User: A tryptophan on one of the target's helices marks this site, along with several tyrosines and acidic residues. The target is a bacterial colicin D immunity protein domain-containing protein, and the binder is a nanobody.

Target: MNLNEFKDCLAKIRENKENRAAQVQNFQNKIWNDEFDNMPENEKEILRTLAYDLDYYEPAQELRSEDPSYYGDERLVLEIEKVLSLL

Starting nanobody: QVQLVESGGGSVQAGGSLRLSCAASGSTFSYLRMAWFRQAPGKGREGVAVIGRTTHYADAVKGRFTISQDNAKNTLYLQMNSLKPEDTAMYYCAARPPGGRLYGLLEDEEYDYWGQGTQVTVSS

This is the structural model for those sequences.
Amino acid sequence: MNLNEFKDCLAKIRENKENRAAQVQNFQNKIWNDEFDNMPENEKEILRTLAYDLDYYEPAQELRSEDPSYYGDERLVLEIEKVLSLL
Amino acid sequence: QVQLVESGGGSVQAGGSLRLSCAASGSTFSYLRMAWFRQAPGKGREGVAVIGRTTHYADAVKGRFTISQDNAKNTLYLQMNSLKPEDTAMYYCAARPPGGRLYGLLEDEEYDYWGQGTQVTVSS
Repeated sequence: MNLNEFKDCLAKIRENKENRAAQVQNFQNKIWNDEFDNMPENEKEILRTLAYDLDYYEPAQELRSEDPSYYGDERLVLEIEKVLSLL
Repeated sequence: QVQLVESGGGSVQAGGSLRLSCAASGSTFSYLRMAWFRQAPGKGREGVAVIGRTTHYADAVKGRFTISQDNAKNTLYLQMNSLKPEDTAMYYCAARPPGGRLYGLLEDEEYDYWGQGTQVTVSS
């Protein structure tokens, strides 16, 4: 995927609550499978940092008790907005 | 694949300190989720410490052990202070790839990569 395709992917996750957890997993899979196309290293690193942090995204509130770092949809949207502003 | 090699084990008297190291090889060290486990003779393997956004420790080692990580050196550390005879065990470095859910942070079945271990022996 190129940079614009990654931006579109993140924008869809931000705007569409339906199947959001599956979309997050798909984004993470593309990052960890190194599916970058003509991307600068700095932008790759920004995306990798987000994908790493998304391991703490847990939409089911009852599953967040093990670690205070787990977060839900509200913070997910804020983290995506931060990343989109950096790309 | 990831290779993990532990070092820093040895024999020490109770009250002493040791620092364990785990050298990781592979292109993705800074994105691995890493932990220390231990196994005493005749016992199951138990989680000791996990490093992440927050750190997690087994109750038996809280306040005495500190897990840390140096991404520039691809190395995980376990600083062990105030050692007790019950800390005697083979200590293992373990890692899991990112992208999985962070359940059972101290459960050994959640980790894919393991070192061969380093022996720590604490005499009274």

How should I read the results?

Advisor: Every structure and binding outcome here is computed, and none comes from an experiment. Numbering runs sequentially along each chain, without an antibody scheme. Mutations are always in the nanobody, and each variant is built on and compared with the current lead, the best design so far.

User: First comes P98A/L102F/G104E, in CDR3. P98 rests on target W32, L102 lies against target D55, Y56 and Y70, and G104's backbone hydrogen-bonds to target E66. What happens?

Advisor: The variant is predicted to bind worse, with no reliable pose. A glutamate near target E66 could be repelled, but the three mutations can't be separated.

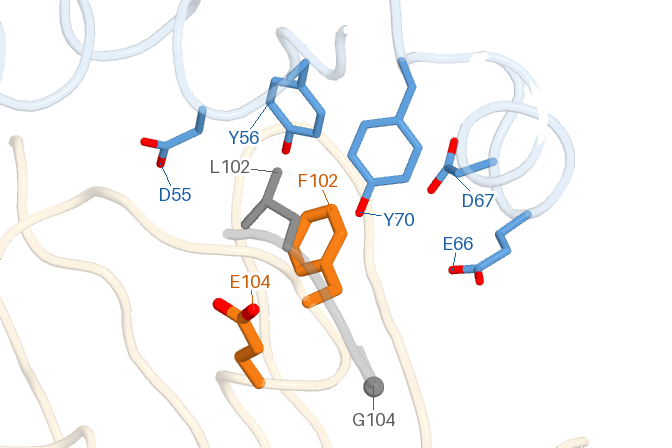
L102F and G104E near target D55, Y56, E66 and Y70, with old side chains gray, new ones orange and target residues blue. The close-ups each come from a single predicted structure, whose polar contacts are dashed; only those that persist from model to model count as bonds in the text.

User: And Y31R/R33L/R53M? Y31 packs against target W32, R48 and Y52, while R33 and R53 form salt bridges with target D55 and D53.

Advisor: A predicted loss, and the placement becomes uncertain. Giving up an aromatic ring and two salt bridges together plausibly costs too much.

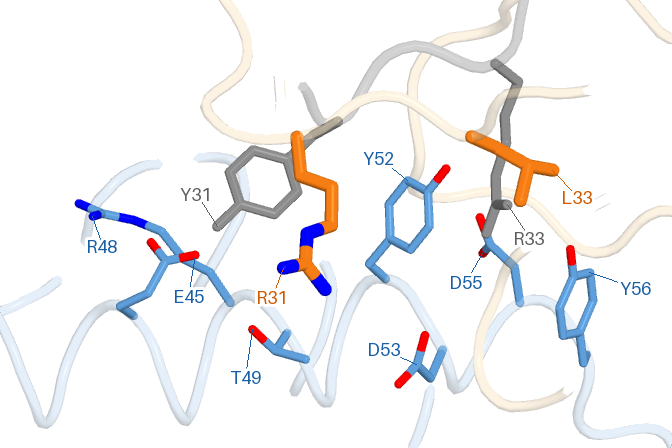
Y31R and R33L beside target R48, Y52 and D55.

User: Y31T/R53N/R101K changes two of those positions again, plus R101, which pairs with target E58. How does it fare?

Advisor: It is predicted to bind worse and finds no dependable pose. Lysine keeps its charge, so the lost ring at 31 or charge at 53 seems the likelier cause.

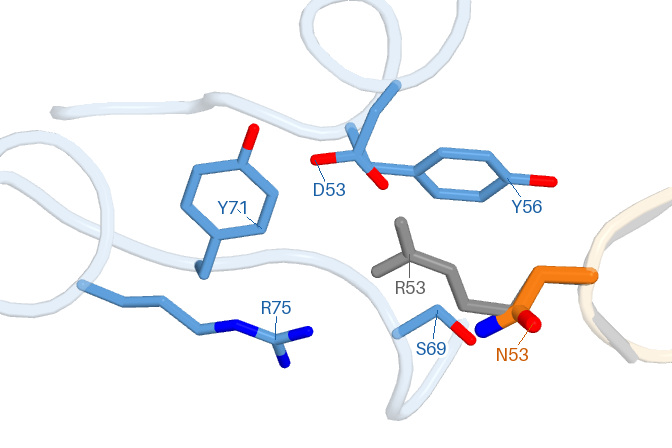
R53N near target D53, Y56 and R75, with the designs superimposed.

User: What about T55G/L105Y? T55 has no steady contact, and L105 only grazes target E66.

Advisor: This is a predicted gain and becomes the current lead. G55's backbone hydrogen-bonds to target S69, while Y105 makes no steady contact. T54 switches from target D67 to S69, and R53 gives up packing on target Y56 and S69 but adds a salt bridge to target E79. Glycine may let CDR2 settle differently, though neither mutation is tested alone here.

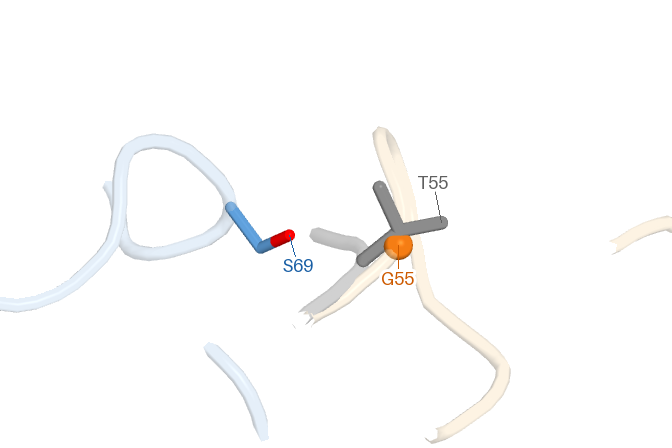
T55G beside target S69, with the designs superimposed.

User: Next is Y31F/R33Y/Y103F. Y31 hydrogen-bonds to target E45, R33 holds target Y52 and D55, and Y103 hydrogen-bonds to target E58 while touching target L63 and Y70.

Advisor: The predicted loss is large, with no trustworthy pose. Two hydroxyls and a salt bridge go at once, and a bulky tyrosine may fit poorly at 33.

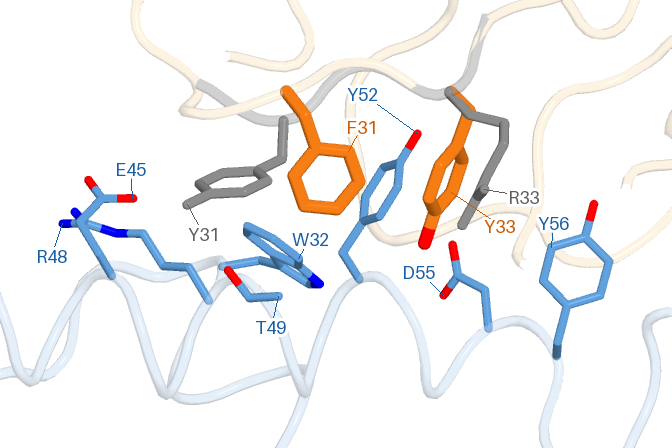
Y31F and R33Y near target E45, Y52 and D55, with the designs superimposed.

User: Does G52S matter? That glycine only brushes target Y56.

Advisor: It does: the variant is predicted to bind worse and has no settled pose. So faint a starting contact doesn't explain why.

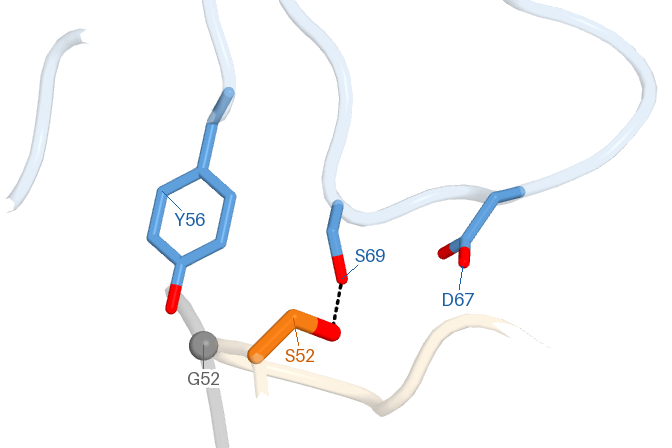
G52S near target Y56, D67 and S69.

User: What about R53F alone? R53 bridges to target D53 and E79 and lies against target R75, despite their like charges.

Advisor: It is predicted to bind far worse, without a convincing pose. Phenylalanine can't pair with either carboxylate, which suggests those attractions outweigh any repulsion from target R75.

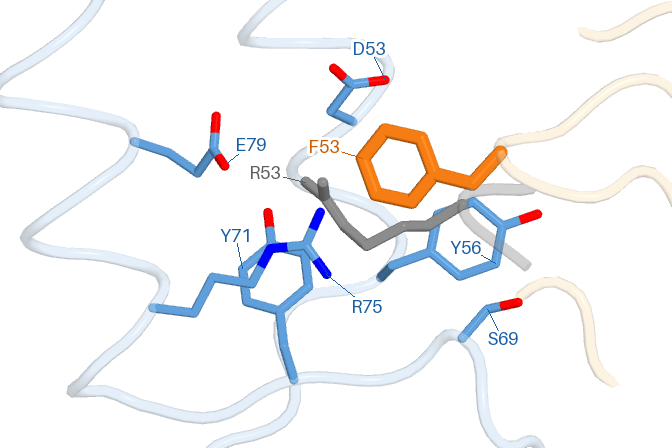
R53F among target D53, R75 and E79.

User: And Y31H? The tyrosine packs against target W32, E45, R48 and Y52, and hydrogen-bonds to E45.

Advisor: A large predicted loss, with the pose left unresolved. The smaller, more polar ring probably covers this broad patch less well.

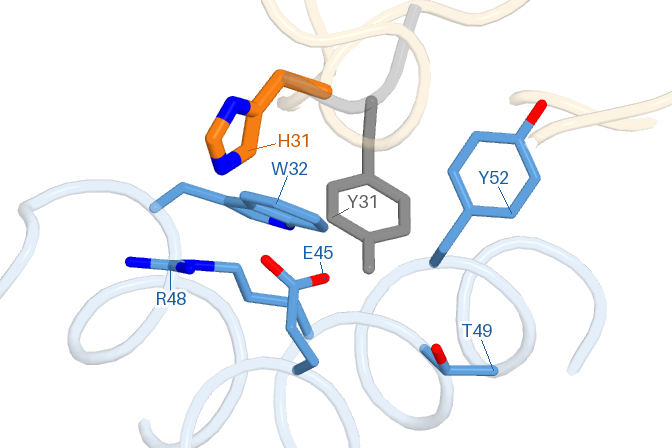
Y31H near target W32, E45, R48 and Y52, with the designs superimposed.

User: R53G/R101Y/Y103H follows. R53 has its two salt bridges, R101 now barely reaches target E58, and Y103 hydrogen-bonds to that glutamate.

Advisor: The variant is predicted to bind worse and can't be placed reliably. Losing R53 is a reasonable suspect, given R53F, but the other mutations may contribute.

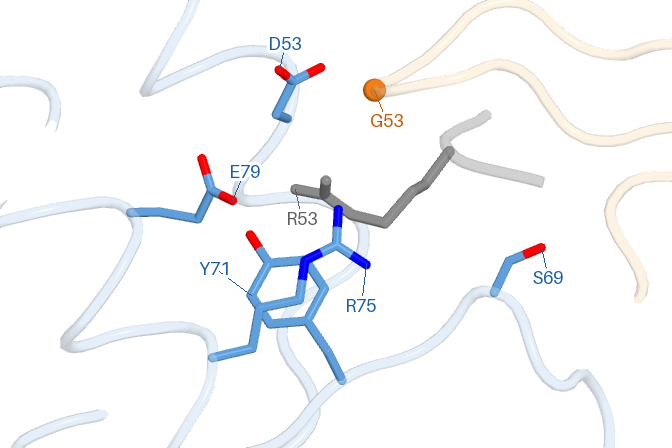
R53G near target D53, R75 and E79.

User: How about R33K/M34H/Y103W? R33 grips target Y52 and D55, M34 has no steady contact, and Y103 sits against target L63 and Y70.

Advisor: Predicted binding is far worse, and no clear pose emerges. Lysine may miss arginine's hydrogen-bond geometry. Position 34 also usually points into the nanobody core, where histidine could disturb the fold.

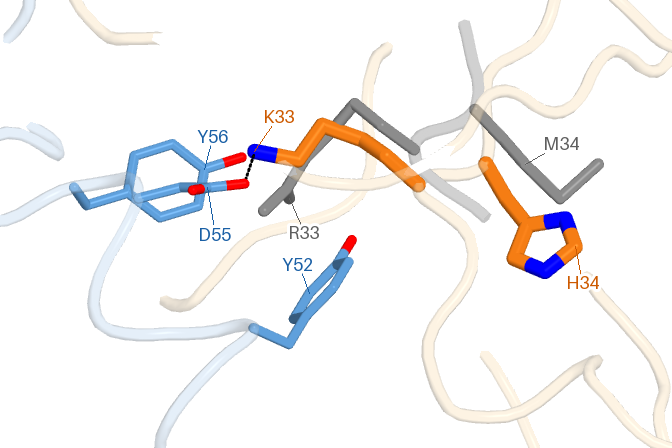
R33K and M34H near target Y52, D55 and Y56.

User: Y31W replaces the tyrosine that lies on target W32, R48 and Y52 and hydrogen-bonds to target E45. What is the result?

Advisor: It is predicted to bind better and becomes the current lead. W31 keeps those three packing partners and adds target T49, while losing contact with target E45. Together with Y31H, this suggests that a broad aromatic surface matters more than the hydrogen bond.

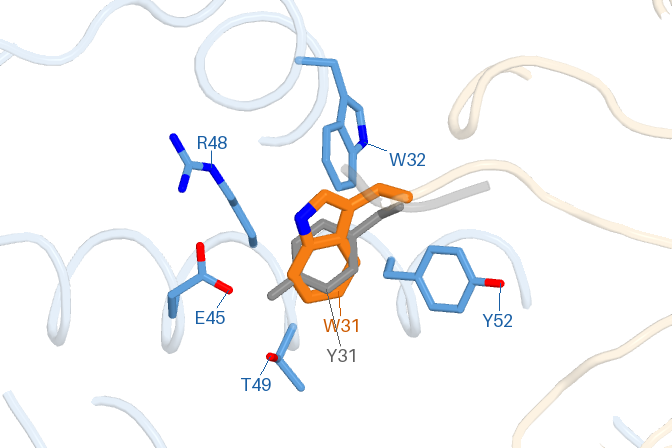
Y31W among target W32, R48, T49 and Y52.

User: Then S30G/R33H/G100T. S30 has no steady contact, R33 hydrogen-bonds to target Y52 and salt-bridges to target D55, and G100 just skims D55.

Advisor: A predicted gain, so all three carry forward. H33 hydrogen-bonds to target Y52 and D55 and packs against both, as well as target Y56. T100's backbone bonds to target D55, while G30 makes no steady contact. The credit can't be divided, but a salt bridge at 33 appears dispensable when a compact ring supplies hydrogen bonds.

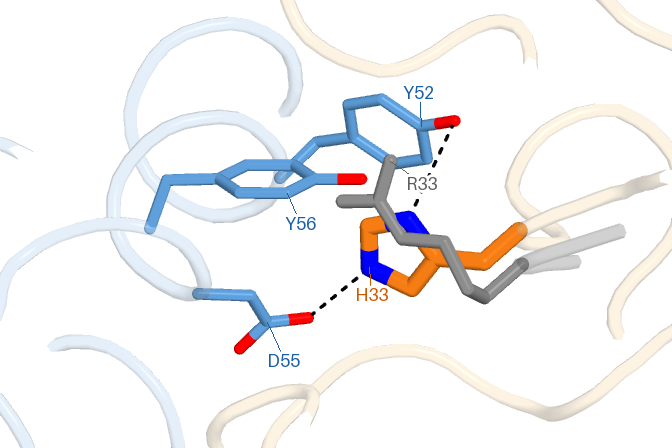
R33H beside target Y52, D55 and Y56.

User: What of R53Q/R101G/L102F? The arginines pair with target D53 and E58, and L102 leans on target Y56, its backbone bonded to target Y70.

Advisor: This variant is predicted to bind far worse and lacks a credible pose. Removing two positive charges facing an acidic surface is a likely cause, though phenylalanine might also crowd position 102.

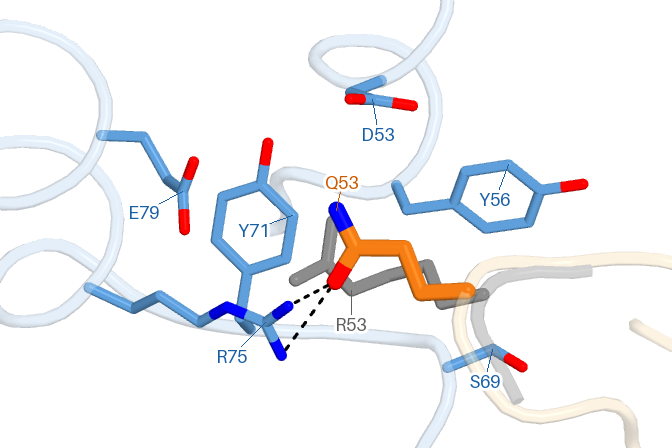
R53Q near target D53, Y56 and R75.

User: R101S/L102P/Y103R changes the same R101 and L102, along with Y103, now in only light contact with target E58 and Y70.

Advisor: The result is a predicted loss. R103 takes over the salt bridge to target E58, bonds to the backbone of target L63 and packs on target Y70, while S101 hardly touches anything. P102 packs on target D55 and Y56 but loses the backbone bond to target Y70. Relocating the charge apparently doesn't compensate, perhaps because proline constrains the loop.

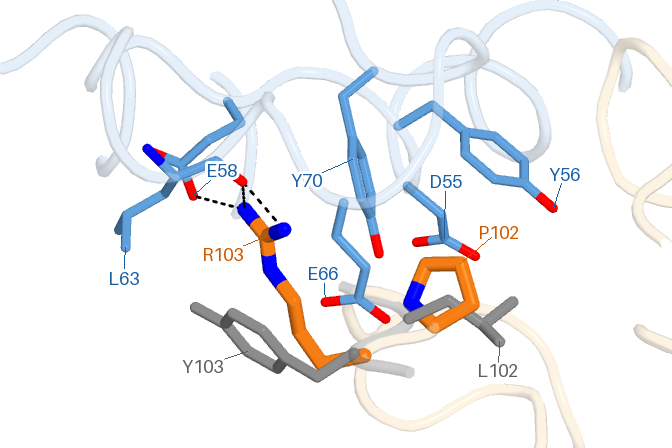
L102P and Y103R near target D55, Y56, E58 and Y70.

User: Y105L restores the starting residue. By now Y105 hydrogen-bonds to target D67 and packs against target D67 and Y70. How does that go?

Advisor: It is predicted to bind better and takes over as the current lead. L105 packs on target E66, D67 and Y70, and the backbones of both L105 and G104 bond to target E66. The smaller side chain may let the loop sit closer. This hints that T55G drove the earlier paired gain, although the surroundings have since changed.

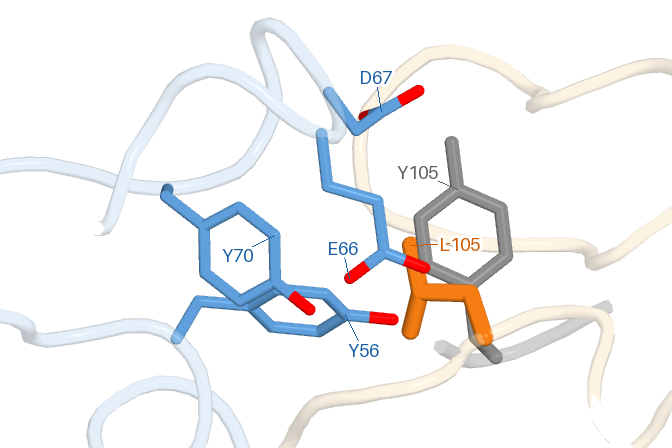
Y105L beside target E66, D67 and Y70.

User: And T100R? T100 hydrogen-bonds to target D55 through its backbone.

Advisor: Predicted binding is essentially unchanged, so T100 stays. R100 makes the same backbone bond and adds no salt bridge, which suggests this side chain contributes little.

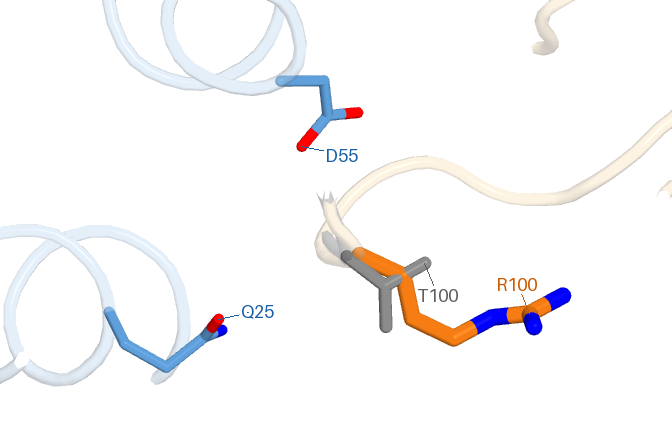
T100R near target Q25 and D55.

User: What about G52R/T100G/L102S? G52 grazes target Y56 and S69, T100 bonds to target D55, and L102 packs on target D55 and Y56, with backbone bonds to target D55 and Y70.

Advisor: Here the predicted loss is large. R52 reaches target Y56, but G100 scarcely touches target D55, and S102 keeps only the bond to target Y70. The nanobody's H56 also lets go of target D67. Lost leucine packing and a disturbed CDR2 could both be responsible.

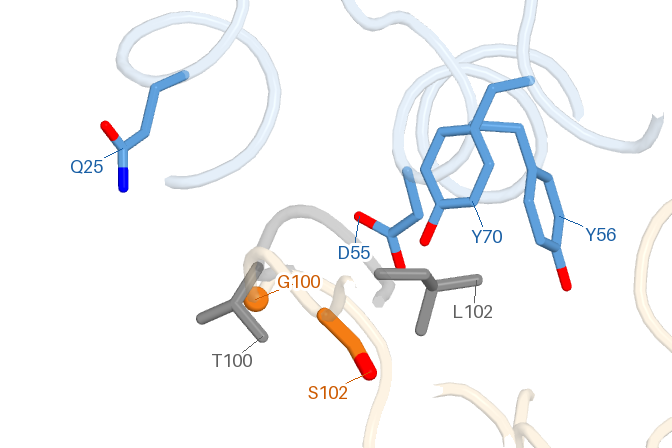
L102S and T100G near target D55, Y56 and Y70.

User: And G52M/Y103H/E109D? G52 brushes target Y56 and S69, Y103 lightly touches target E66 and Y70, and E109 has no steady contact.

Advisor: The variant is predicted to bind better and becomes the current lead. M52 packs against target Y56 and D67, while H103 stays in light contact and D109 has no steady partner. L102 trades its backbone bond to target Y70 for packing on it. Methionine may fill a gap with flexible, nonpolar bulk that neither serine nor arginine offers, though it isn't tested alone.

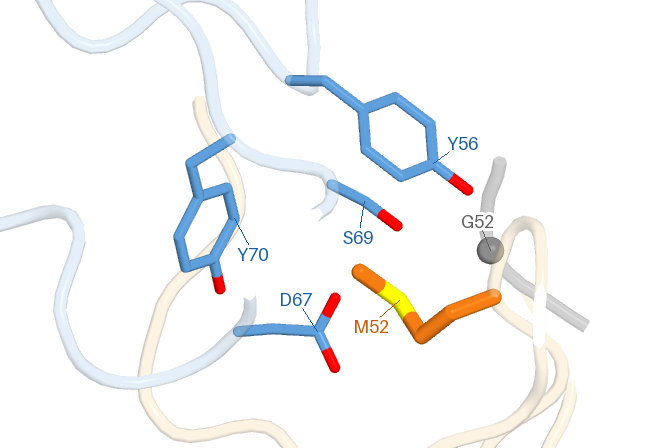
G52M near target Y56, D67 and S69.

User: Which design is best overall?

Advisor: That last one, carrying S30G/Y31W/R33H/G52M/T55G/G100T/Y103H/E109D. It is predicted to bind far better than the start, and its modelled interface is confident.

Final nanobody: QVQLVESGGGSVQAGGSLRLSCAASGSTFGWLHMAWFRQAPGKGREGVAVIMRTGHYADAVKGRFTISQDNAKNTLYLQMNSLKPEDTAMYYCAARPPGTRLHGLLEDDEYDYWGQGTQVTVSS

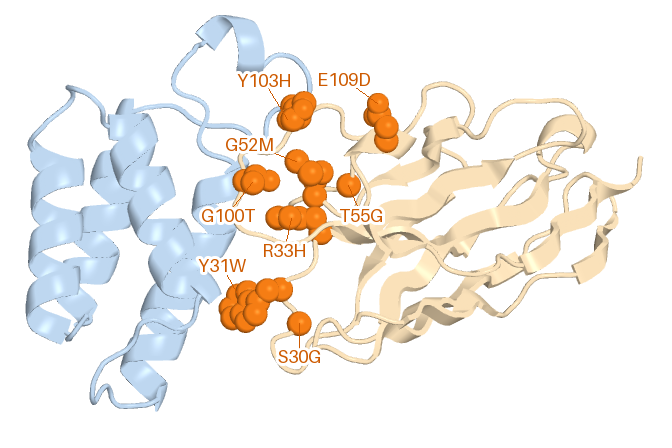
The final complex, with the target pale blue, the nanobody pale orange and side chains that differ from the start as orange spheres.

User: So what does this target want from a binder?

Advisor: The predictions favor a large aromatic at nanobody position 31, with tryptophan covering target W32, R48, T49 and Y52, and P98 also resting on target W32. They favor arginine at 53, paired with target D53; every variant replacing it is a predicted loss. Leucine is preferred to tyrosine at 105, against target E66 and D67. These three preferences, at 31, 53 and 105, each have support from a single mutation.

With less direct evidence, the predictions favor histidine at 33, hydrogen-bonded to target Y52 and D55, methionine at 52 and leucine at 102 around target Y56, glycine at 55, and arginine at 101 facing target E58. The CDR3 backbone matters in the models too, bonding to target D55 through positions 99, 100 and 102, and to target E66 through 104 and 105.

The predictions argue against a small or polar replacement at 31, serine at 52, and stripping away the arginines that face target D53 and E58. Extra positive charge without a partner, as at 100, brings no predicted gain.